# Mutations in an antibody Fv modelled against a Mammaliicoccus helix-turn-helix transcriptional regulator

The target was a helix-turn-helix transcriptional regulator from Mammaliicoccus, possibly a single domain of it.

Target sequence: MICLKDPKQFREIIYKKGLSNSGLSKKANVSAATIHNLTREMSFITPITAKKICDALDLDFDVIFRIIENDTTKKSTLA

Starting Fv, numbered sequentially along each chain: VH: QVQLVQSGAEVKKPGSSVKVSCKASGGTFSIYFISWVRQAPGQGLEWMGRILPILDRTNYAQKFQGRVTITADKSTSTAYMELSSLRSEDTAVYYCARGISPYVPSGGYFAYWGQGTLVTVSS VL: DIQMTQSPSSVSASVGDRVTITCRASQGIDDVLAWYQQTPGKAPKLLIYAASSLESGVPSRFSGSGSGTDFTLTISSLQPEDFATYYCQQAYDLPYTFGPGTKVDIK

The two are predicted to dock like this:
């Protein structure tokens, strides 16, 4: 699962690059609701969404995102 | 088949605390936000706060900041909500709820609800 | 906080009628809105998410529309089991907030 390292840092990066949340949404081709929720620490994103944001900001994944993984998240409830 | 089962009704005196449990089954627990929503008799729904168990991350509505504590026990797949300094206006049914998915924005669309726990605060 | 309002506060209608409920947010919330149905003594049931997406198992007579600040829930042909209170809720920003509810009475 992928989430932000630091939502405050993320908001500052967007601002310093001259982008609004809607500007990043357009540049990354990610819904404005998703960008807004990320800036507020609301949930996880998919690998594709993380890549789109990183590409739009010209940043490496590890600058702004982290991967959360443990044994309980690896267990499947599917048969 | 996701189920949320809450602890039973409680009667409390003003100034005391209540702790309601919410046991999840039928799915992965740790990656989903568990929210707490209350409903006073004859009234609407009020979101109180939430927890993301895998990160031990909480958010509280400002109205409850300082009085509510939300915790989770990953080993038992159980979330808890504790409300302190109870007043008569805290009399309500307290629900736990989980979103459709762990991904934004779907965590805020509550597809799964516990049965509710009536907390009555009276002297 | 984002204030949610609903109109009407109650409606009385006959089986087979078309019922429309509106919800208004105090600021733009894109399409990040859910609709819930609640019968007395029971937990809310999710009907619609993302303003217009029908939750699994919900009858197709329910539909949602809108974006920004103005949203609508429509029941195309009211059934006896649709007697309930309906709530909108925004999931755009914390704290999550609900509308005050619309009670639908069936004659």

All structures were predicted, and effects on binding were computed from their interfaces rather than measured.

## Heavy-chain G107F

Heavy-chain G107F was predicted to leave binding about the same. Gly107, in CDR-H3, had made no consistent contact, whereas phenylalanine rested against target Ser43. Heavy-chain Arg50 gained a salt bridge to target Glu41, and light-chain Tyr92 met target Ala33 but lost its backbone hydrogen bond to target His36. These changes may have cancelled out, and the starting design remained the running best.

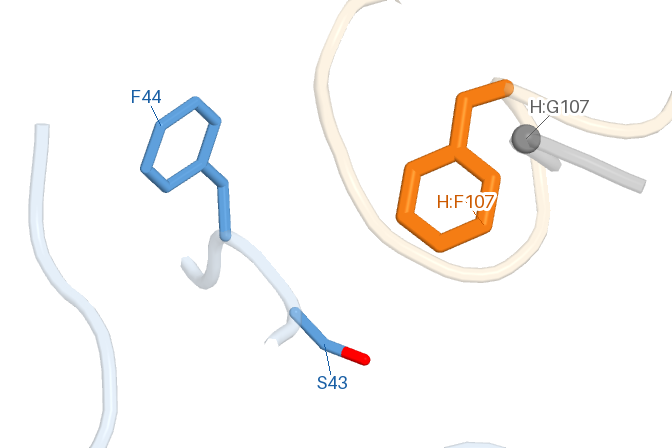
Heavy-chain G107F beside target Ser43 and Phe44, with the old side chain in gray, the new one in orange and target residues in blue. These views use one predicted model apiece and draw its polar contacts as dashes; the text follows the consensus of the predictions, so the two can differ.

## Light-chain V32F

Computed binding went down sharply with light-chain V32F. Val32, in CDR-L1, had lain against Ala33 in a target helix, but the mutant could not be placed reliably on the target. The larger ring may have been hard to accommodate among these neighbours, and it was not kept.

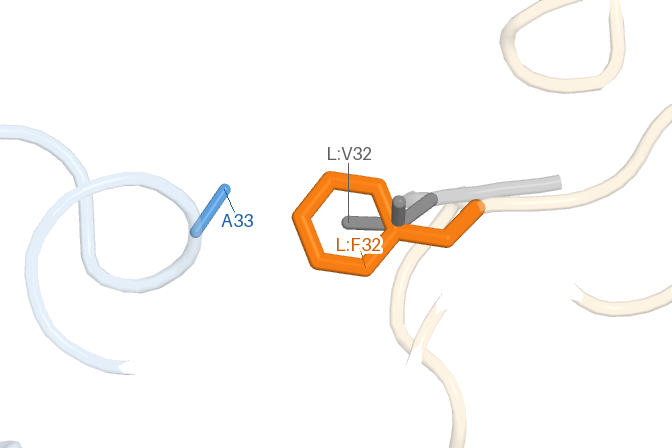
Light-chain V32F near target Ala33.

## Heavy-chain R50K and Y103G with light-chain D30N

The mutant combining heavy-chain R50K and Y103G with light-chain D30N was far inferior by the score and was discarded. Heavy-chain Arg50, in CDR-H2, had hydrogen-bonded to the backbone of target Glu41, while light-chain Asp30, in CDR-L1, had only grazed target Ala32 and Ala33. Heavy-chain Tyr103, in CDR-H3, had spread across target Met1, Phe44, Ile45 and Thr46. Removing that ring was a plausible cause, but no dependable complex emerged and the mutations were not separated.

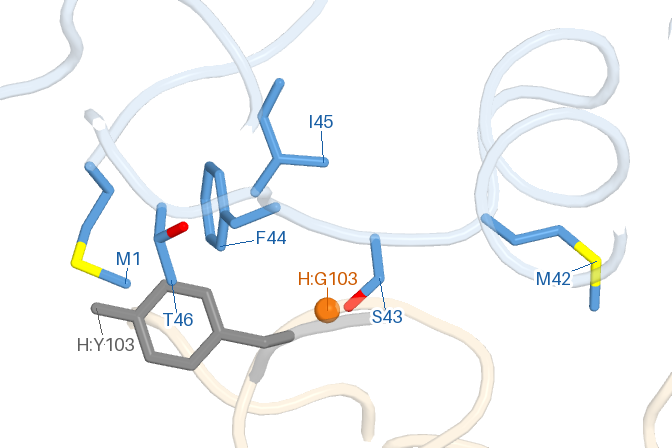
Heavy-chain Y103G, laid onto the earlier design's pose, with target Met1 and Met42 through Thr46.

## Heavy-chain L55Y and P102F with light-chain Y96W

Together, heavy-chain L55Y and P102F and light-chain Y96W were predicted to weaken binding greatly. Heavy-chain Leu55, in CDR-H2, had touched target Ile68, and heavy-chain Pro102, in CDR-H3, had touched target Met1. Light-chain Tyr96, in CDR-L3, had no regular partner. Every replacement added bulk, and losing proline may also have loosened CDR-H3, but the uncertain pose left the cause open. None was retained.

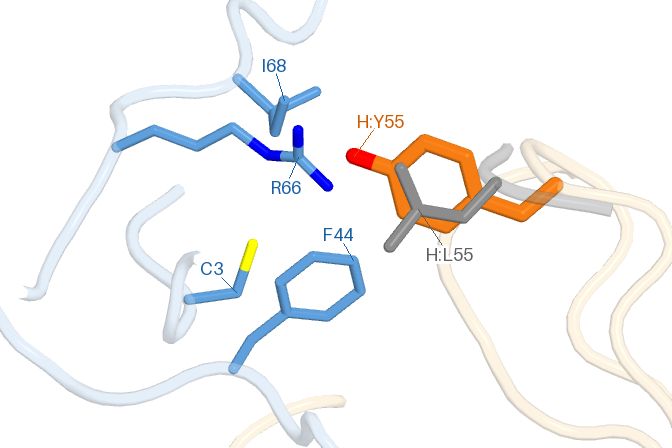
Heavy-chain L55Y with target Cys3, Phe44, Arg66 and Ile68.

## Light-chain D93L

Light-chain D93L made the Fv less likely to bind, by the model. Asp93, in CDR-L3, had lain against target Arg40 and formed a salt bridge with it. Leucine is similar in size but uncharged, and the mutant had no well-defined pose. This suggested that the charge pair helped position the light chain, and aspartate stayed.

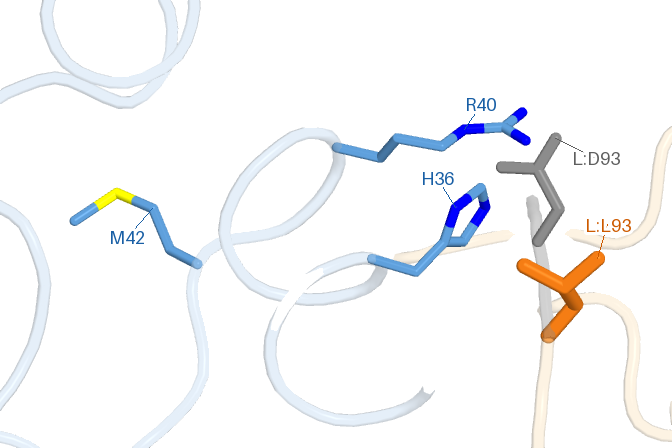
Light-chain D93L with target His36, Arg40 and Met42.

## Heavy-chain L55Y and Y103R with light-chain D93T

Combining heavy-chain L55Y and Y103R with light-chain D93T was predicted to be very harmful. No reliable arrangement was found. The mutant lacked the acidic partner of target Arg40, carried a larger residue where leucine had met target Ile68, and offered a positive charge to the largely nonpolar patch around target Phe44. Any of these could have contributed, and the starting design remained the running best.

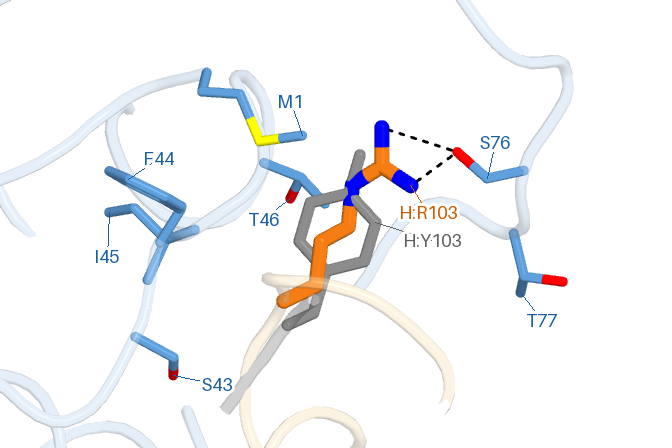
Heavy-chain Y103R with target Met1, Ser43, Phe44, Ile45 and Thr46.

## Heavy-chain G107F with light-chain V32F and Y96R

Computed binding went up when heavy-chain G107F was joined by light-chain V32F and Y96R. Heavy-chain Phe107 contacted target Asn37, Glu41 and Ser43, where glycine had offered nothing steady. Light-chain Phe32 kept valine's contact with target Ala33 and extended along the helix to His36 and Asn37. Light-chain Arg96 formed a salt bridge with target Glu41, which tyrosine had not engaged. Heavy-chain Arg50 also paired with that glutamate, while heavy-chain Leu55 and Pro105 reached target Met42 and Ala33, respectively.

Alone, G107F had been neutral and V32F strongly unfavourable in the predictions, so their effects evidently depended on context. The added charge pair may have settled a pose that suited both rings, but Y96R was never tested alone. All three mutations entered the running best.

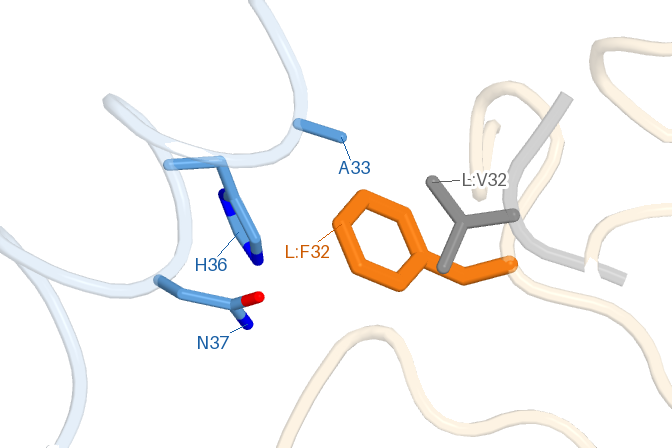
Light-chain V32F with target Ala33, His36 and Asn37.

## Heavy-chain G27K, S30A and Y103R

Heavy-chain G27K, S30A and Y103R left the mutant much less likely to bind, by the model, than the new running best. In CDR-H1, Gly27 had no persistent contact and Ser30 only brushed target Asn70. Tyr103 had covered target Met1 and Phe44 through Thr46, making its loss the likeliest explanation. The complex was too uncertain to confirm this, and the set was dropped.

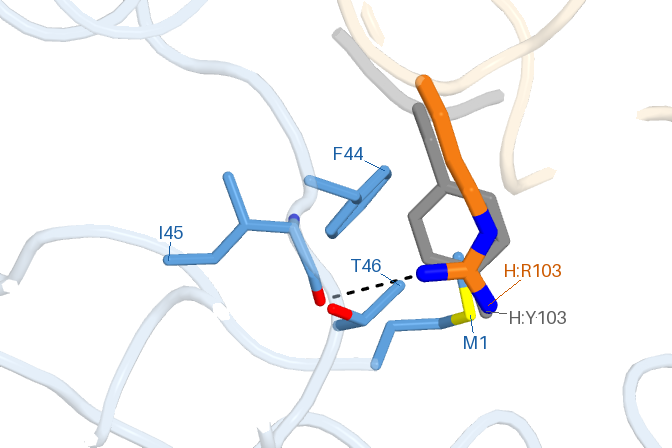
Heavy-chain Y103R with target Met1, Phe44, Ile45 and Thr46.

## Heavy-chain F33K

Heavy-chain F33K was predicted to strengthen binding. Phe33, in CDR-H1, had made only marginal contact with target Met42, whereas lysine hydrogen-bonded to that residue's backbone. A flexible donor apparently suited the exposed loop carbonyl better than a ring did. Heavy-chain Val104 also reached target Leu38, although light-chain Asp93 now lay near the similarly charged target Glu41. The mutant became the running best.

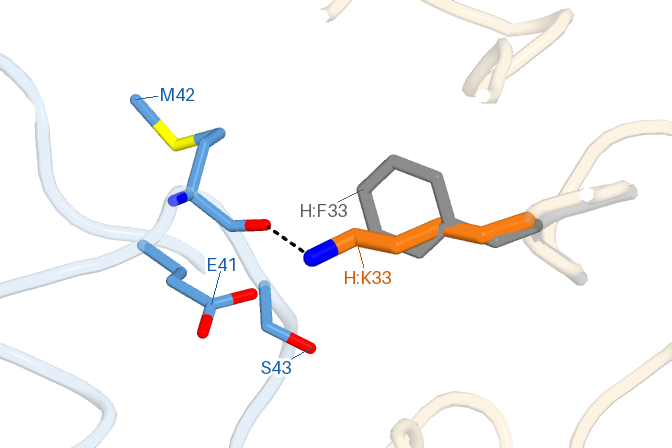
Heavy-chain F33K with target Glu41, Met42 and Ser43.

## Heavy-chain I31N, P102R and V104G

With heavy-chain I31N, P102R and V104G, computed binding fell steeply. Ile31, in CDR-H1, had contacted target Met1 and Asn70, and Pro102 had also met target Met1. Val104, in CDR-H3, had nestled among target Thr34, Asn37, Leu38 and Ile45 while forming a backbone-to-backbone hydrogen bond with target Phe44. The mutant had no trustworthy pose, perhaps because of polar groups beside the methionine or a more flexible CDR-H3. It was rejected.

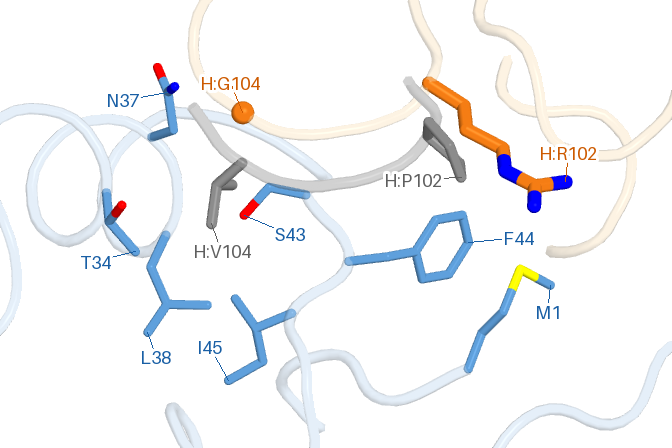
Heavy-chain V104G and P102R with target Met1, Thr34, Asn37, Leu38 and Ser43 through Ile45.

## Light-chain L94F

Light-chain L94F was markedly inferior by the score. Both leucine and phenylalanine at this CDR-L3 position lay against target Glu41. Heavy-chain Lys33 gained a hydrogen bond to target Ser43, heavy-chain Val104 lost target Leu38, and light-chain Asp93 was no longer close to target Glu41. These modest shifts did not explain so large a drop. Leucine was retained.

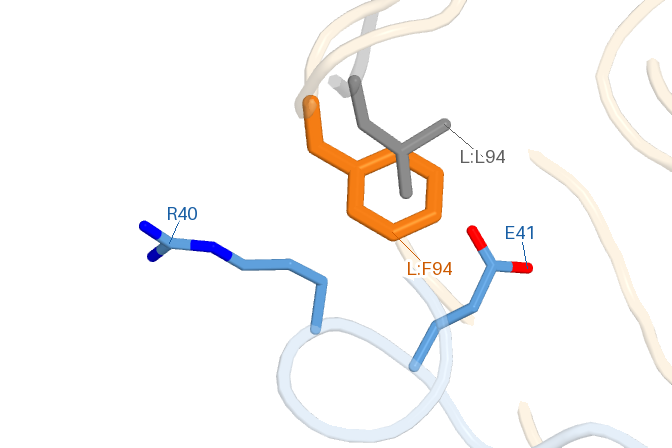
Light-chain L94F with target Arg40 and Glu41.

## Heavy-chain I31T and F107P with light-chain R96F

Heavy-chain I31T and F107P, together with light-chain R96F, were predicted to weaken binding severely. Heavy-chain Thr31 kept target Met1 and exchanged target Asn70 for Phe44. Neither heavy-chain Pro107 nor light-chain Phe96 held a lasting contact, so the ring against target Asn37, Glu41 and Ser43 disappeared along with a salt bridge to Glu41.

Heavy-chain Pro102 gained a backbone hydrogen bond with target Phe44, but heavy-chain Ile54 lost that residue and heavy-chain Val104 lost target Leu38 and Ile45. The losses around target Glu41 probably mattered, although no mutation was isolated. The running best stood.

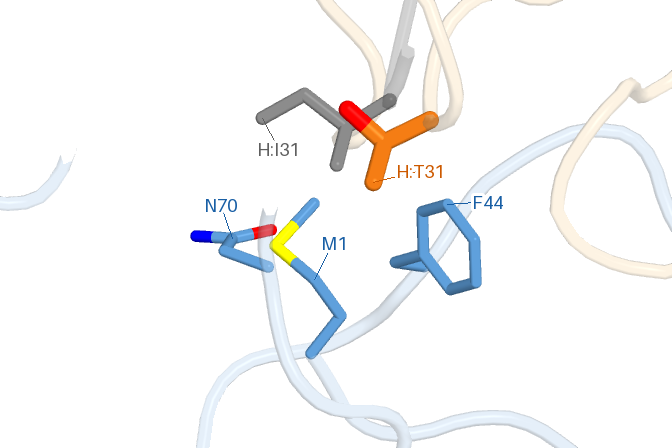
Heavy-chain I31T with target Met1, Phe44 and Asn70.

## Heavy-chain S30R

Heavy-chain S30R was predicted to be harmless but no real help. Serine had scarcely reached target Asn70, while arginine lay against target Asn70 and Thr72 and hydrogen-bonded to the backbone of target Asp71. At this edge of the site, the cost of ordering a long side chain may have offset the new contacts. It was not carried forward.

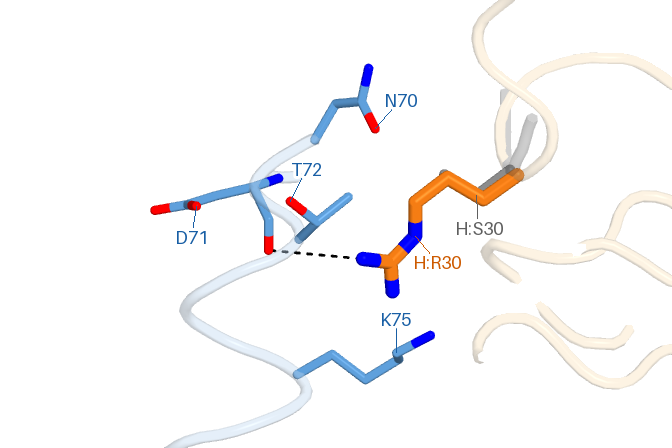
Heavy-chain S30R with target Asn70, Asp71, Thr72 and Lys75.

## Heavy-chain F107Y

Computed binding dropped a long way with heavy-chain F107Y. Tyrosine kept phenylalanine's contacts with target Asn37, Glu41 and Ser43 and added hydrogen bonds to the latter two. However, heavy-chain Tyr103 lost target Thr46, and heavy-chain Val104 lost target Leu38 and Ile45. Accommodating the hydroxyl may have shifted CDR-H3 at a cost the new bonds could not repay. Phenylalanine stayed.

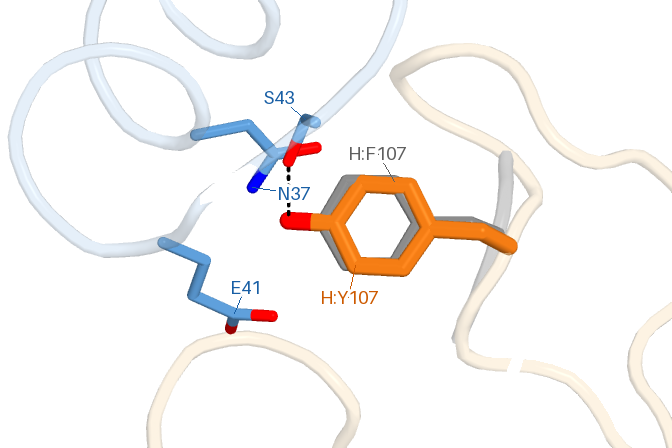
Heavy-chain F107Y with target Asn37, Glu41 and Ser43.

## Heavy-chain V104A

Heavy-chain V104A was far superior by the score. Alanine kept valine's contacts with target Thr34 and Asn37 and its backbone hydrogen bond with target Phe44, but gave up target Leu38 and Ile45. The contacts alone did not explain the gain, though a smaller side chain may have eased crowding between the target's helix and loop. Glycine had appeared only in an unfavourable triple mutant, so the effect of further trimming remained unknown. V104A was retained.

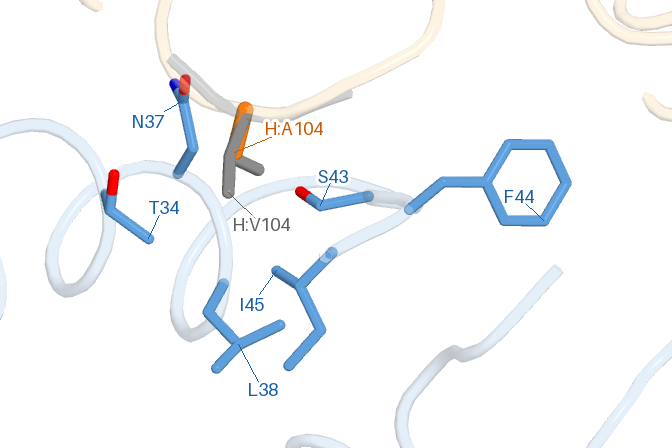
Heavy-chain V104A with target Thr34, Asn37, Leu38, Ser43, Phe44 and Ile45.

## The resulting design

The best design overall carried heavy-chain F33K, V104A and G107F with light-chain V32F and Y96R. Its interface was confidently modelled, and its predicted binding far exceeded that of the starting Fv.

Final sequence: VH: QVQLVQSGAEVKKPGSSVKVSCKASGGTFSIYKISWVRQAPGQGLEWMGRILPILDRTNYAQKFQGRVTITADKSTSTAYMELSSLRSEDTAVYYCARGISPYAPSFGYFAYWGQGTLVTVSS VL: DIQMTQSPSSVSASVGDRVTITCRASQGIDDFLAWYQQTPGKAPKLLIYAASSLESGVPSRFSGSGSGTDFTLTISSLQPEDFATYYCQQAYDLPRTFGPGTKVDIK

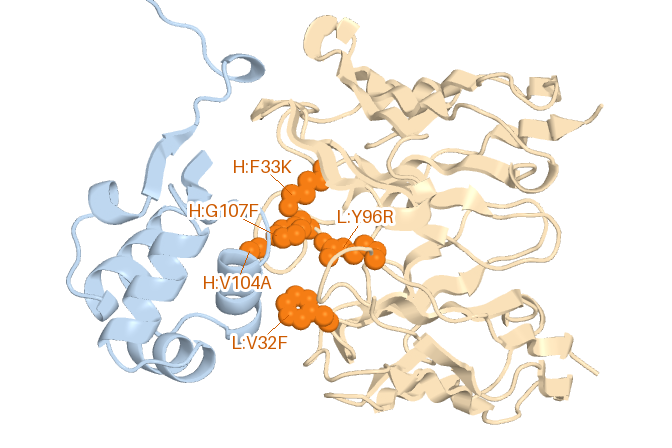
The whole final complex, with the target in pale blue, the binder in pale orange and side chains that differ from the start as orange spheres.

## What the predictions favoured

Around the target's Glu41–Thr46 loop, the predictions favoured complementary charge and backbone hydrogen bonds. Heavy-chain Arg50 and light-chain Arg96 paired with target Glu41, and light-chain Asp93 with the neighbouring target Arg40. Heavy-chain Lys33 donated to the backbone of target Met42, while a small residue, heavy-chain Ala104, bonded through its backbone to target Phe44.

Aromatic and aliphatic side chains supplied the packing. Heavy-chain Tyr103 covered target Met1 and Phe44 through Thr46, and heavy-chain Ile31, Leu52, Ile54, Leu55 and Pro102 lined the surface formed by target Met1, Met42, Phe44 and Ile68. Light-chain Tyr92 held target His36. Phenylalanines at light-chain 32 and heavy-chain 107 flanked target Asn37, but were favoured only when introduced together with light-chain Arg96.

The predictions argued against removing the charge at light-chain 93, adding a ring at light-chain 94 or adding a hydroxyl at heavy-chain 107. Every mutant that replaced heavy-chain Tyr103 or Pro102 also fared poorly, although each carried other mutations. Extra contacts alone did not ensure better computed binding, as arginine at heavy-chain 30 and tyrosine at heavy-chain 107 showed.